Substitutions in a nanobody against an Asp23/Gls24 family protein

The starting design was a 125-residue nanobody (VHH) against an Asp23/Gls24 family envelope stress response protein from Mycoplasmatota.

Target sequence: MNWINVSYNSNQTYIVQESALLNAIELVISSAKNVIKSSVPKLEIDPDHSNLNILIEIKLKNITKEHDPYSIVKDLTFDIEESVRALIDKKPKNVQVILLDIY

Starting design: DVQLVESGGGLVQPGGSLRLSCAASGFDKYIKYMGWFRQAPGKEREFIGAINLLIGRTYYADSEQGRFTISRDNSKNTLYLQMNSLRPEDTAVYYCAKGYSSYDGFRYASRYDYWGQGTLVTVSS

Backbone model:
């Protein structure tokens, strides 16, 4: 199981397990209106355990012409970034959202 | 059915403190934010701050400069606004709100879907 080392001052650290990051991200996705998770999020933790890249695959459901898929994806990305920041005290390096389908 | 009821408003002297409460009832799993706004006579509702209901992170209007603190009691489904160092210009009706929008949306009153009735705060000697 992989991890992130988190420094919160010059000589203090704690560890965030990959499973905690996955759980936080999945909770954000499951709480997002009109969004279906299509696969387990992929986390690419840096070799030095300082940060990560995130890849998620989603579908949008119950979308009408009044919805803006771009805004839905921006809200989701923001919420994922904030959820990760709450755990590791910094933004992830990248959050990639692959939109597989709209129905 | 989501409902919001503010309380704790009243008359306070300049430099004083007040804690406002917002009791929330009903449940909607997609609601993401609760926010505090205020409206002085003749003005639009002004953003004070908000909390993300899932992760607990708080956000404040730049103009508040640390005088106000948002906190939450999950066991009572209650949001608080602690206001310190109050000034006459803080006189307003204070509202709490719930909404679905994030990414910058939680800073705008038009992006909130549920509102309380408001509680009046008067700061005067």
């Amino acid at each position: 199981m992989n991890w992130i080392n988190v420094s919160y001052n010059s000589n203090q650290t704690y560890i965030v397990q990959e499973s905690a990051l996955l759980n936080a991200i999945e909770l954000v996705i499951s709480s997002a209106k009109n969004v279906i998770k299509s696969s387990v999020p992929k986390l690419e933790i840096d070799p030095d355990h300082s940060n990560l890249n995130i890849l998620i695959e989603i579908k949008l459901k119950n979308i009408t012409k009044e919805h803006d898929p771009y805004s839905i994806v921006k809200d989701l990305t923001f919420d994922i970034e904030e959820s990760v920041r709450a755990l590791i005290d910094k933004k992830p390096k990248n959050v990639q959202v692959i939109l597989l389908d709209i129905y | 059915d989501v409902q919001l009821v503010e309380s704790g408003g009243g008359l306070v002297q300049p430099g004083g403190s007040l804690r406002l409460s917002c009791a929330a009832s009903g449940f909607d799993k997609y609601i993401k934010y609760m926010g505090w706004f205020r409206q002085a006579p003749g003005k639009e509702r002004e953003f004070i701050g908000a909390i993300n209901l899932l992760i607990g992170r708080t956000y404040y209007a730049d103009s508040e400069q640390g005088r106000f603190t948002i906190s939450r009691d999950n066991s009572k489904n209650t949001l608080y606004l602690q206001m310190n160092s109050l000034r006459p210009e803080d006189t307003a009706v204070y509202y709490c709100a719930k909404g679905y929008s994030s990414y910058d949306g939680f800073r705008y009153a038009s992006r909130y879907d549920y509102w309380g009735q408001g509680t009046l705060v008067t700061v005067s000697s």

All structures and binding changes here came from a model's predictions, and nothing was measured. Numbering runs sequentially along each chain, without an antibody scheme.

The nanobody sat on a mostly helical surface. In CDR1, Y30 lay against target S31, A32 and K33, while K32 formed a salt bridge with target D79. In CDR2, L54 touched target L27 and V28, and I55, R57 and Y59 gathered around target E82. In CDR3, S102, Y103 and F106 surrounded target F78, with S102 also hydrogen bonding to target D79 and the D75 backbone. Each step was compared with the parent sequence, meaning the best design up to that point.

1. R57L was predicted to enhance binding. Binder R57 had formed a salt bridge with target E82, but also sat near the positive target R85. Leucine rested against target E82 and A86 instead. Nonpolar contact and relief from repulsion probably outweighed the lost salt bridge. The substitution was carried forward.

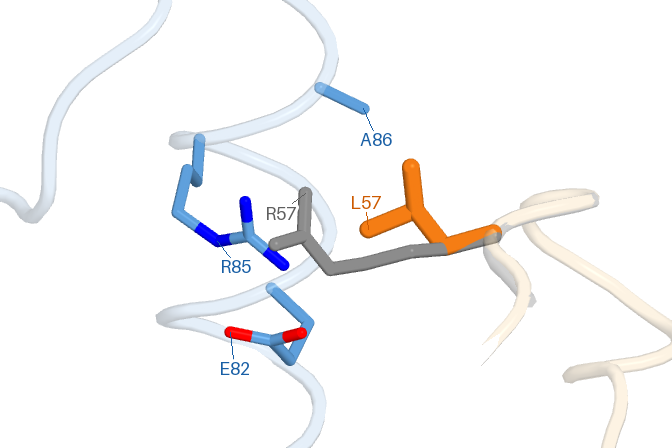
R57L beside target E82, R85 and A86, with the old side chain in gray, the new one in orange and target residues in blue. The close-ups each come from a single predicted structure, whose polar contacts are dashed; some don't hold up in repeat predictions, and the text doesn't count them.

2. The Y30H/L57R variant was modelled as binding far less tightly than the parent sequence. Histidine hydrogen bonded to the target S31 backbone and touched K33, but lacked tyrosine's packing across target S31 and A32. Arginine brought back both its salt bridge and its proximity to target R85. Undoing the previous gain probably explained some of the loss, and neither substitution was kept.

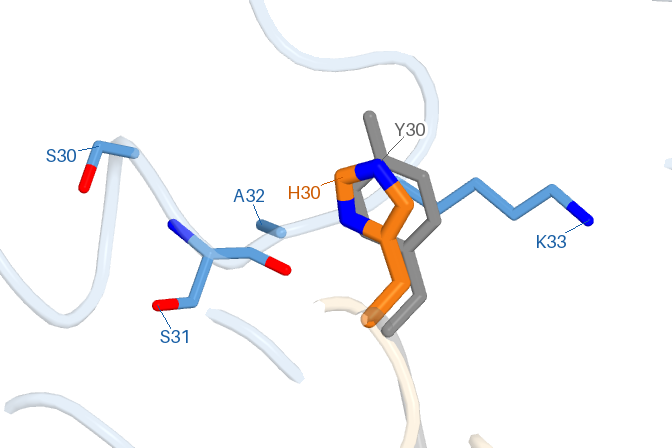
Y30H beside target S30, S31, A32 and K33.

3. N52S/I55H versus the parent sequence: the predicted advantage went to the variant. Binder N52 had only grazed target D79, and serine made no lasting contact. Histidine kept isoleucine's contacts with target E82 and S83 and added A86, while binder L54 left target V28 and met D79. A polar ring may suit this acidic patch, although the step did not separate the two substitutions. Both were carried forward.

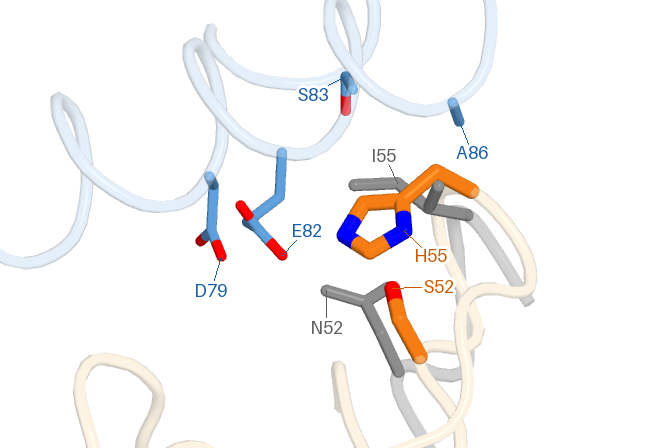
I55H and N52S with target D79, E82, S83 and A86.

4. I31T/Y33R was expected to weaken the complex. Binder position 31 had no stable target contact in either form. Y33 had hydrogen bonded to target D79 in the parent sequence, and arginine made no replacement contact despite its complementary charge. That loss may have outweighed a new backbone hydrogen bond from binder Y103 to target D75. The pair was dropped.

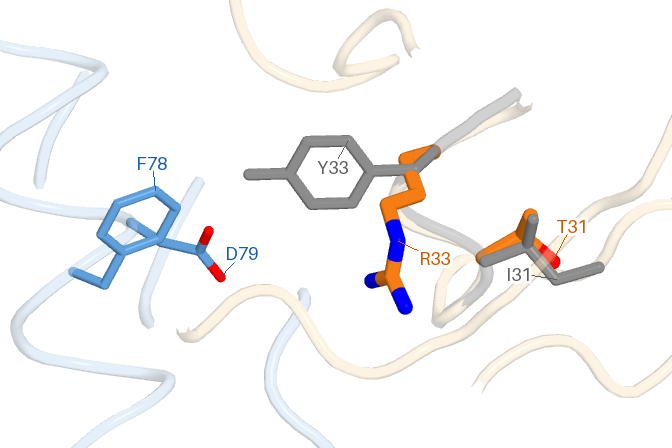
Y33R and I31T with target F78 and D79.

5. The Y59N/F106L variant was predicted to lose a great deal of affinity. Binder Y59 had packed against and hydrogen bonded to target E82, and F106 had leaned on target F78. The model could not place the variant reliably, so its contacts could not be read. Removing two aromatic supports together was a plausible cause, and the parent sequence stayed.

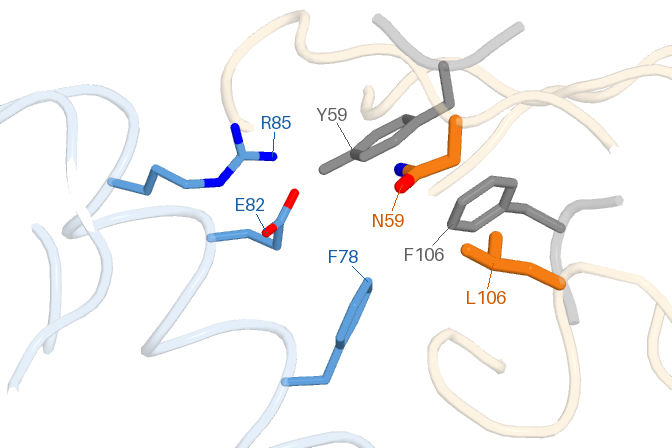
Y59N and F106L with target F78, E82 and R85.

6. Under Y30H/L57R, now on the parent sequence carrying S52 and H55, computed affinity went down. Histidine again traded packing for a bond to the target S31 backbone. Arginine lay along target E82, R85 and A86, pairing with the glutamate but close to a like charge. Added contacts from binder Y59 to target F78 and binder Y100 to target K33 did not rescue the pair.

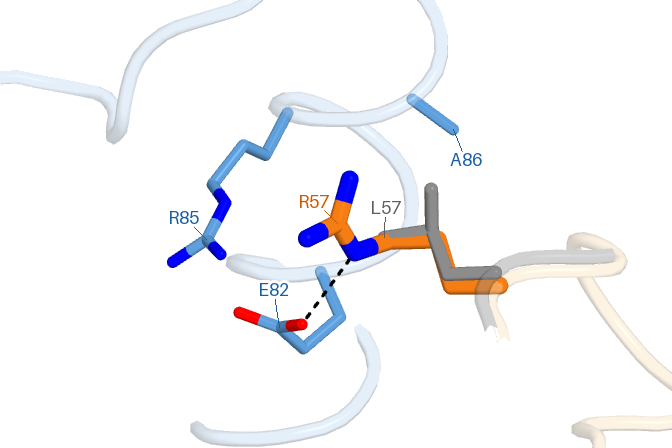
L57R beside target E82, R85 and A86.

7. For T58I, the predicted call was essentially no change in binding. Although binder position 58 lay between two interface residues, neither threonine nor isoleucine held a contact with the target, which probably explained the indifference. The parent sequence kept threonine.

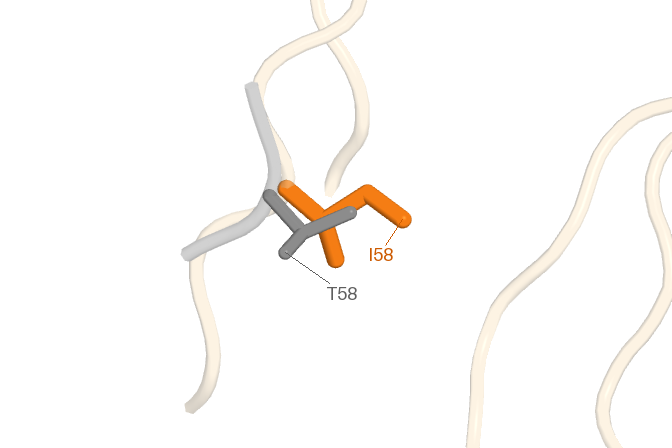
T58I, with no target residue near enough to be drawn.

8. The Y30A variant bound far less tightly than the parent sequence in the prediction. Alanine lost all of tyrosine's contacts with target S31, A32 and K33, though binder Y59 picked up target F78. This single substitution suggested that a broad ring covering the end of the target helix and the adjoining loop was a major anchor. Tyrosine stayed.

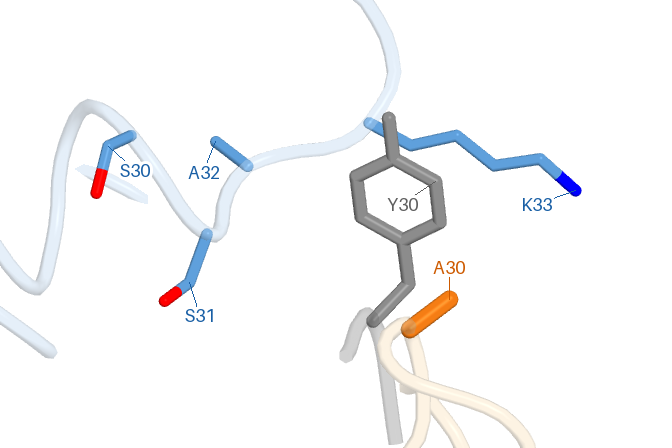
Y30A beside target S30, S31, A32 and K33.

9. Y33M/S102N versus the parent sequence: a large predicted advantage to the parent. Methionine lost the hydrogen bond to target D79. Binder S102 had bonded to target D75 and D79 and touched F78, whereas asparagine merely rested on D75. Binder F106 also came off target F78. The pair apparently disrupted the hydroxyl bonds to the aspartates along with nearby packing, and was discarded.

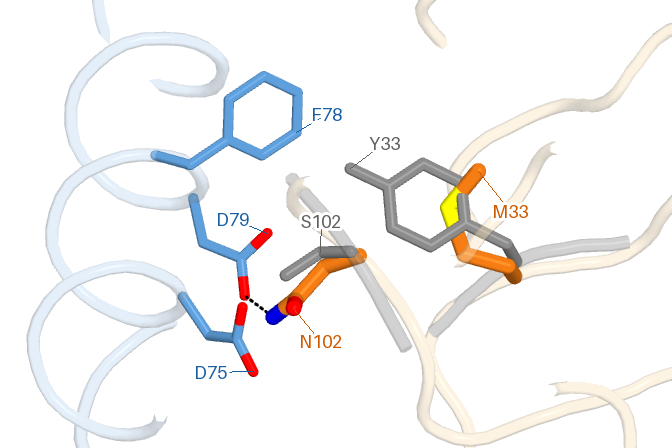
S102N and Y33M with target D75, F78 and D79.

10. S102D/Y103F was expected to weaken the complex severely. Aspartate put a negative charge beside target D75 and D79, where serine had made hydrogen bonds. Phenylalanine preserved tyrosine's contacts with target K74 and F78. Repulsion at binder position 102 was therefore the likelier cause, though Y103F was not tested alone. Neither was kept.

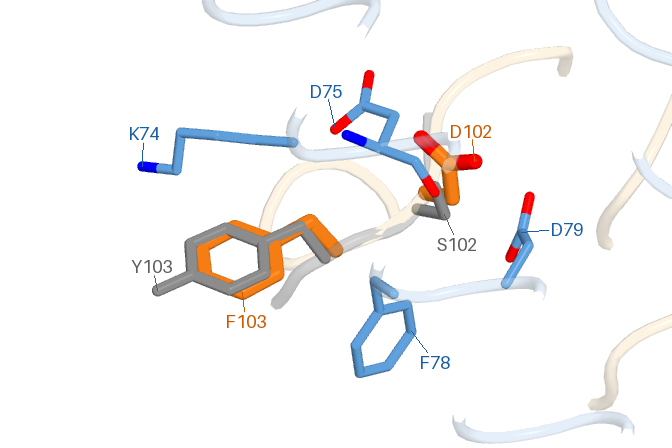
S102D and Y103F with target K74, D75, F78 and D79.

11. The Y30Q variant was predicted to lose much of its affinity. Glutamine still reached target K33 but no longer covered S31 or A32. Together with the alanine result, this suggested that a flexible polar chain could not stand in for the flat aromatic surface. The parent sequence was retained.

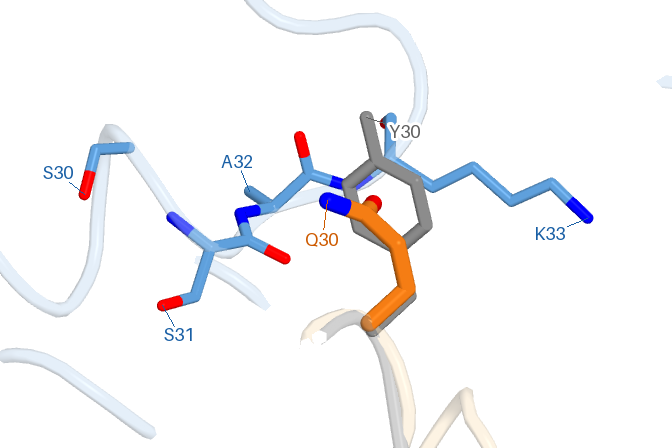
Y30Q beside target S30, S31, A32 and K33.

12. Under S101K/S110E, modelled affinity went up. Neither binder serine had engaged the target consistently. K101 now formed a salt bridge with target D75 and a hydrogen bond to target S71, while E110 made no stable contact. Binder Y59 also settled against target F78. Lysine reaching an acidic partner was the most visible explanation, but a contribution from E110 could not be excluded. Both were carried forward.

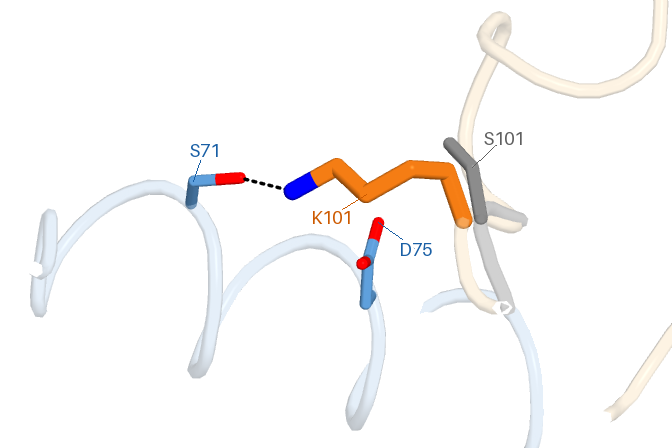
S101K beside target S71 and D75.

13. H55I/T58I drew a prediction of reduced binding. Binder I55 touched target D79 as well as the E82 and S83 that histidine had contacted. Binder L54 shifted from target D79 to L27 and V28, and binder Y59 lost target F78. Since T58I alone had been neutral on an earlier parent sequence, losing histidine was the probable cause. The pair was dropped.

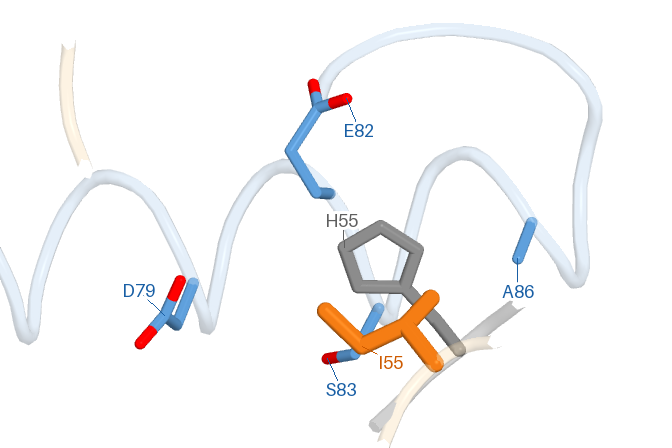
H55I with target D79, E82, S83 and A86.

14. The S102N variant was computed to bind far less tightly than the parent sequence. Asparagine lost serine's hydrogen bond to target D79 and only brushed D75. Its neighbours suffered too: binder K101 lost its bond to target S71, and Y103 came off target F78, although L54 gained target L27. Even a modestly larger polar side chain seemed to unsettle CDR3, so serine stayed.

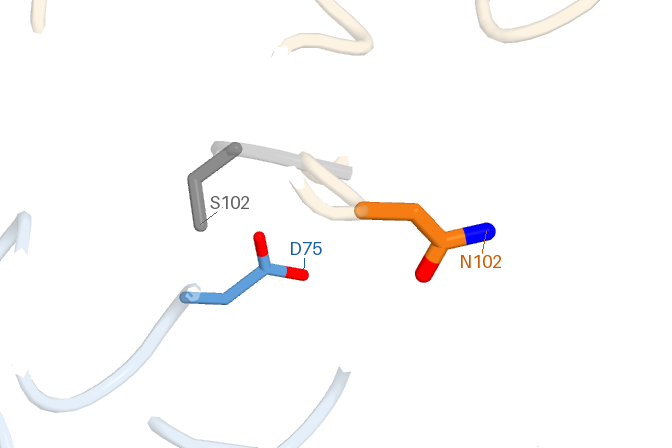
S102N near target D75, with the old binder laid onto the new pose.

15. Y30H/L57R versus the parent sequence, which now included K101 and E110: the modelled advantage went to the parent. Histidine again bonded to the target S31 backbone while giving up packing on S31 and A32, and arginine again sat by both target E82 and R85. The CDR3 changes apparently did not make these trades worthwhile, and the pair was left out.

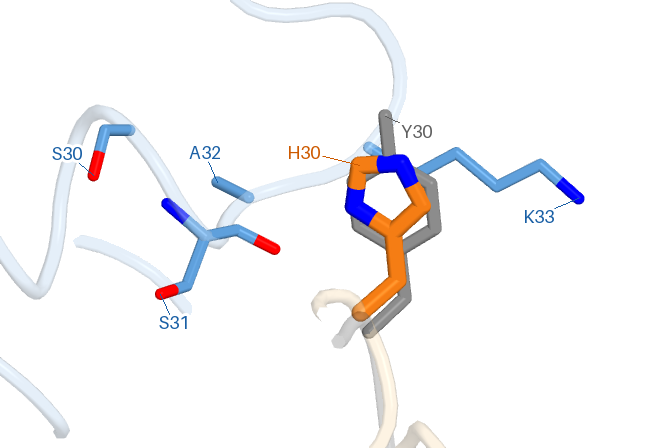
Y30H with target S30, S31, A32 and K33.

16. Y103W was expected to weaken the complex. Tryptophan lay against target K74, D75 and F78 and kept the backbone hydrogen bond to D75, just as tyrosine had. The contacts did not explain the loss. Tyrosine was retained.

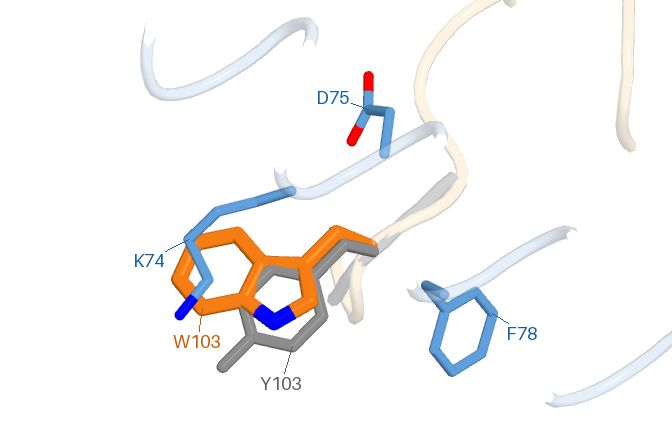
Y103W beside target K74, D75 and F78.

17. The Y30E/Y33F variant was predicted to lose affinity heavily. Glutamate abandoned the target S31 to K33 patch and formed no salt bridge with that lysine. Phenylalanine touched target F78 but had no hydroxyl to bond to D79. Binder S102 gained contact with target F78, while Y59 lost its packing against target E82. Given the earlier results at binder position 30, Y30E may have been enough to cause the drop. Neither was kept.

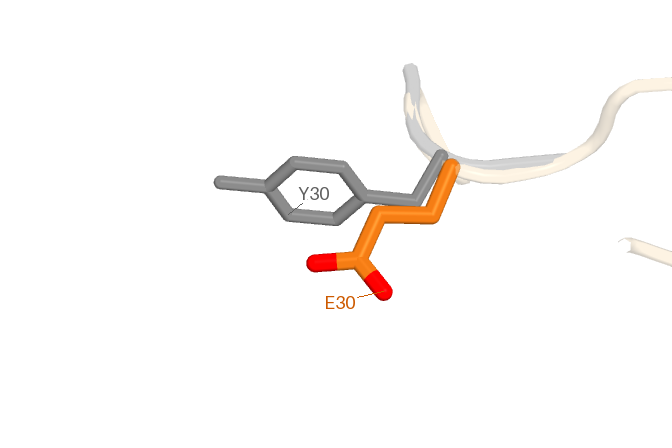
Y30E, with the old binder laid onto the new pose and no target residue near enough to be drawn.

18. Under Y30H/H55I, predicted affinity went down. Binder H30 bonded to the target S31 backbone but packed only against K33, and I55 touched target D79, E82 and S83. As in step 13, binder L54 moved to target L27 and V28 and Y59 left target F78, which binder S102 now touched. Either substitution could have contributed, and the parent sequence stood.

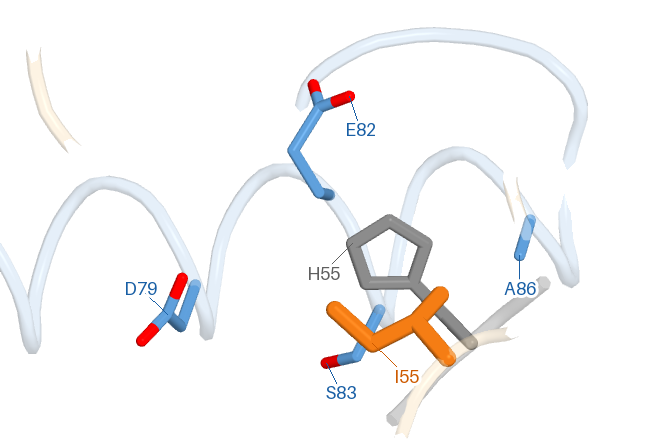
H55I beside target D79, E82, S83 and A86.

The best design overall carried N52S/I55H/R57L/S101K/S110E. It was predicted to bind far better than the starting design, with a confidently modelled interface.

Final sequence: DVQLVESGGGLVQPGGSLRLSCAASGFDKYIKYMGWFRQAPGKEREFIGAISLLHGLTYYADSEQGRFTISRDNSKNTLYLQMNSLRPEDTAVYYCAKGYKSYDGFRYAERYDYWGQGTLVTVSS

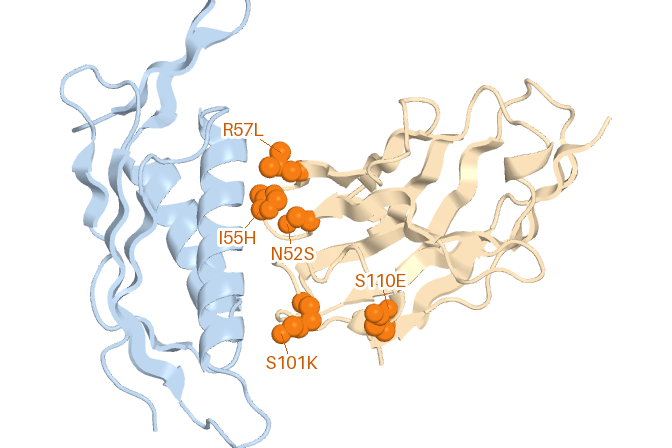
The whole final complex, with the target in pale blue, the binder in pale orange and side chains that differ from the start as orange spheres.

Against this target, the predictions favored aromatic packing at two sites: binder Y30 across target S31, A32 and K33, and binder Y59, Y103 and F106 around target F78. For the acidic target D75 and D79, they favored hydrogen bond donors and positive charges, namely a small serine at binder position 102, tyrosine at 33 and lysine at 101, alongside the unvaried K32. Near target E82, they preferred histidine at binder position 55 and leucine at 57. The evidence was cleanest for positions 30, 57, 102 and 103, which were each changed alone.

The predictions argued against replacing binder Y30 with a small or flexible side chain, putting anything larger or acidic at 102, enlarging 103 to tryptophan, or placing arginine at 57 beside target R85. Paired substitutions also cautioned against removing the binder's Y33 hydroxyl or losing the rings at 59 and 106 together.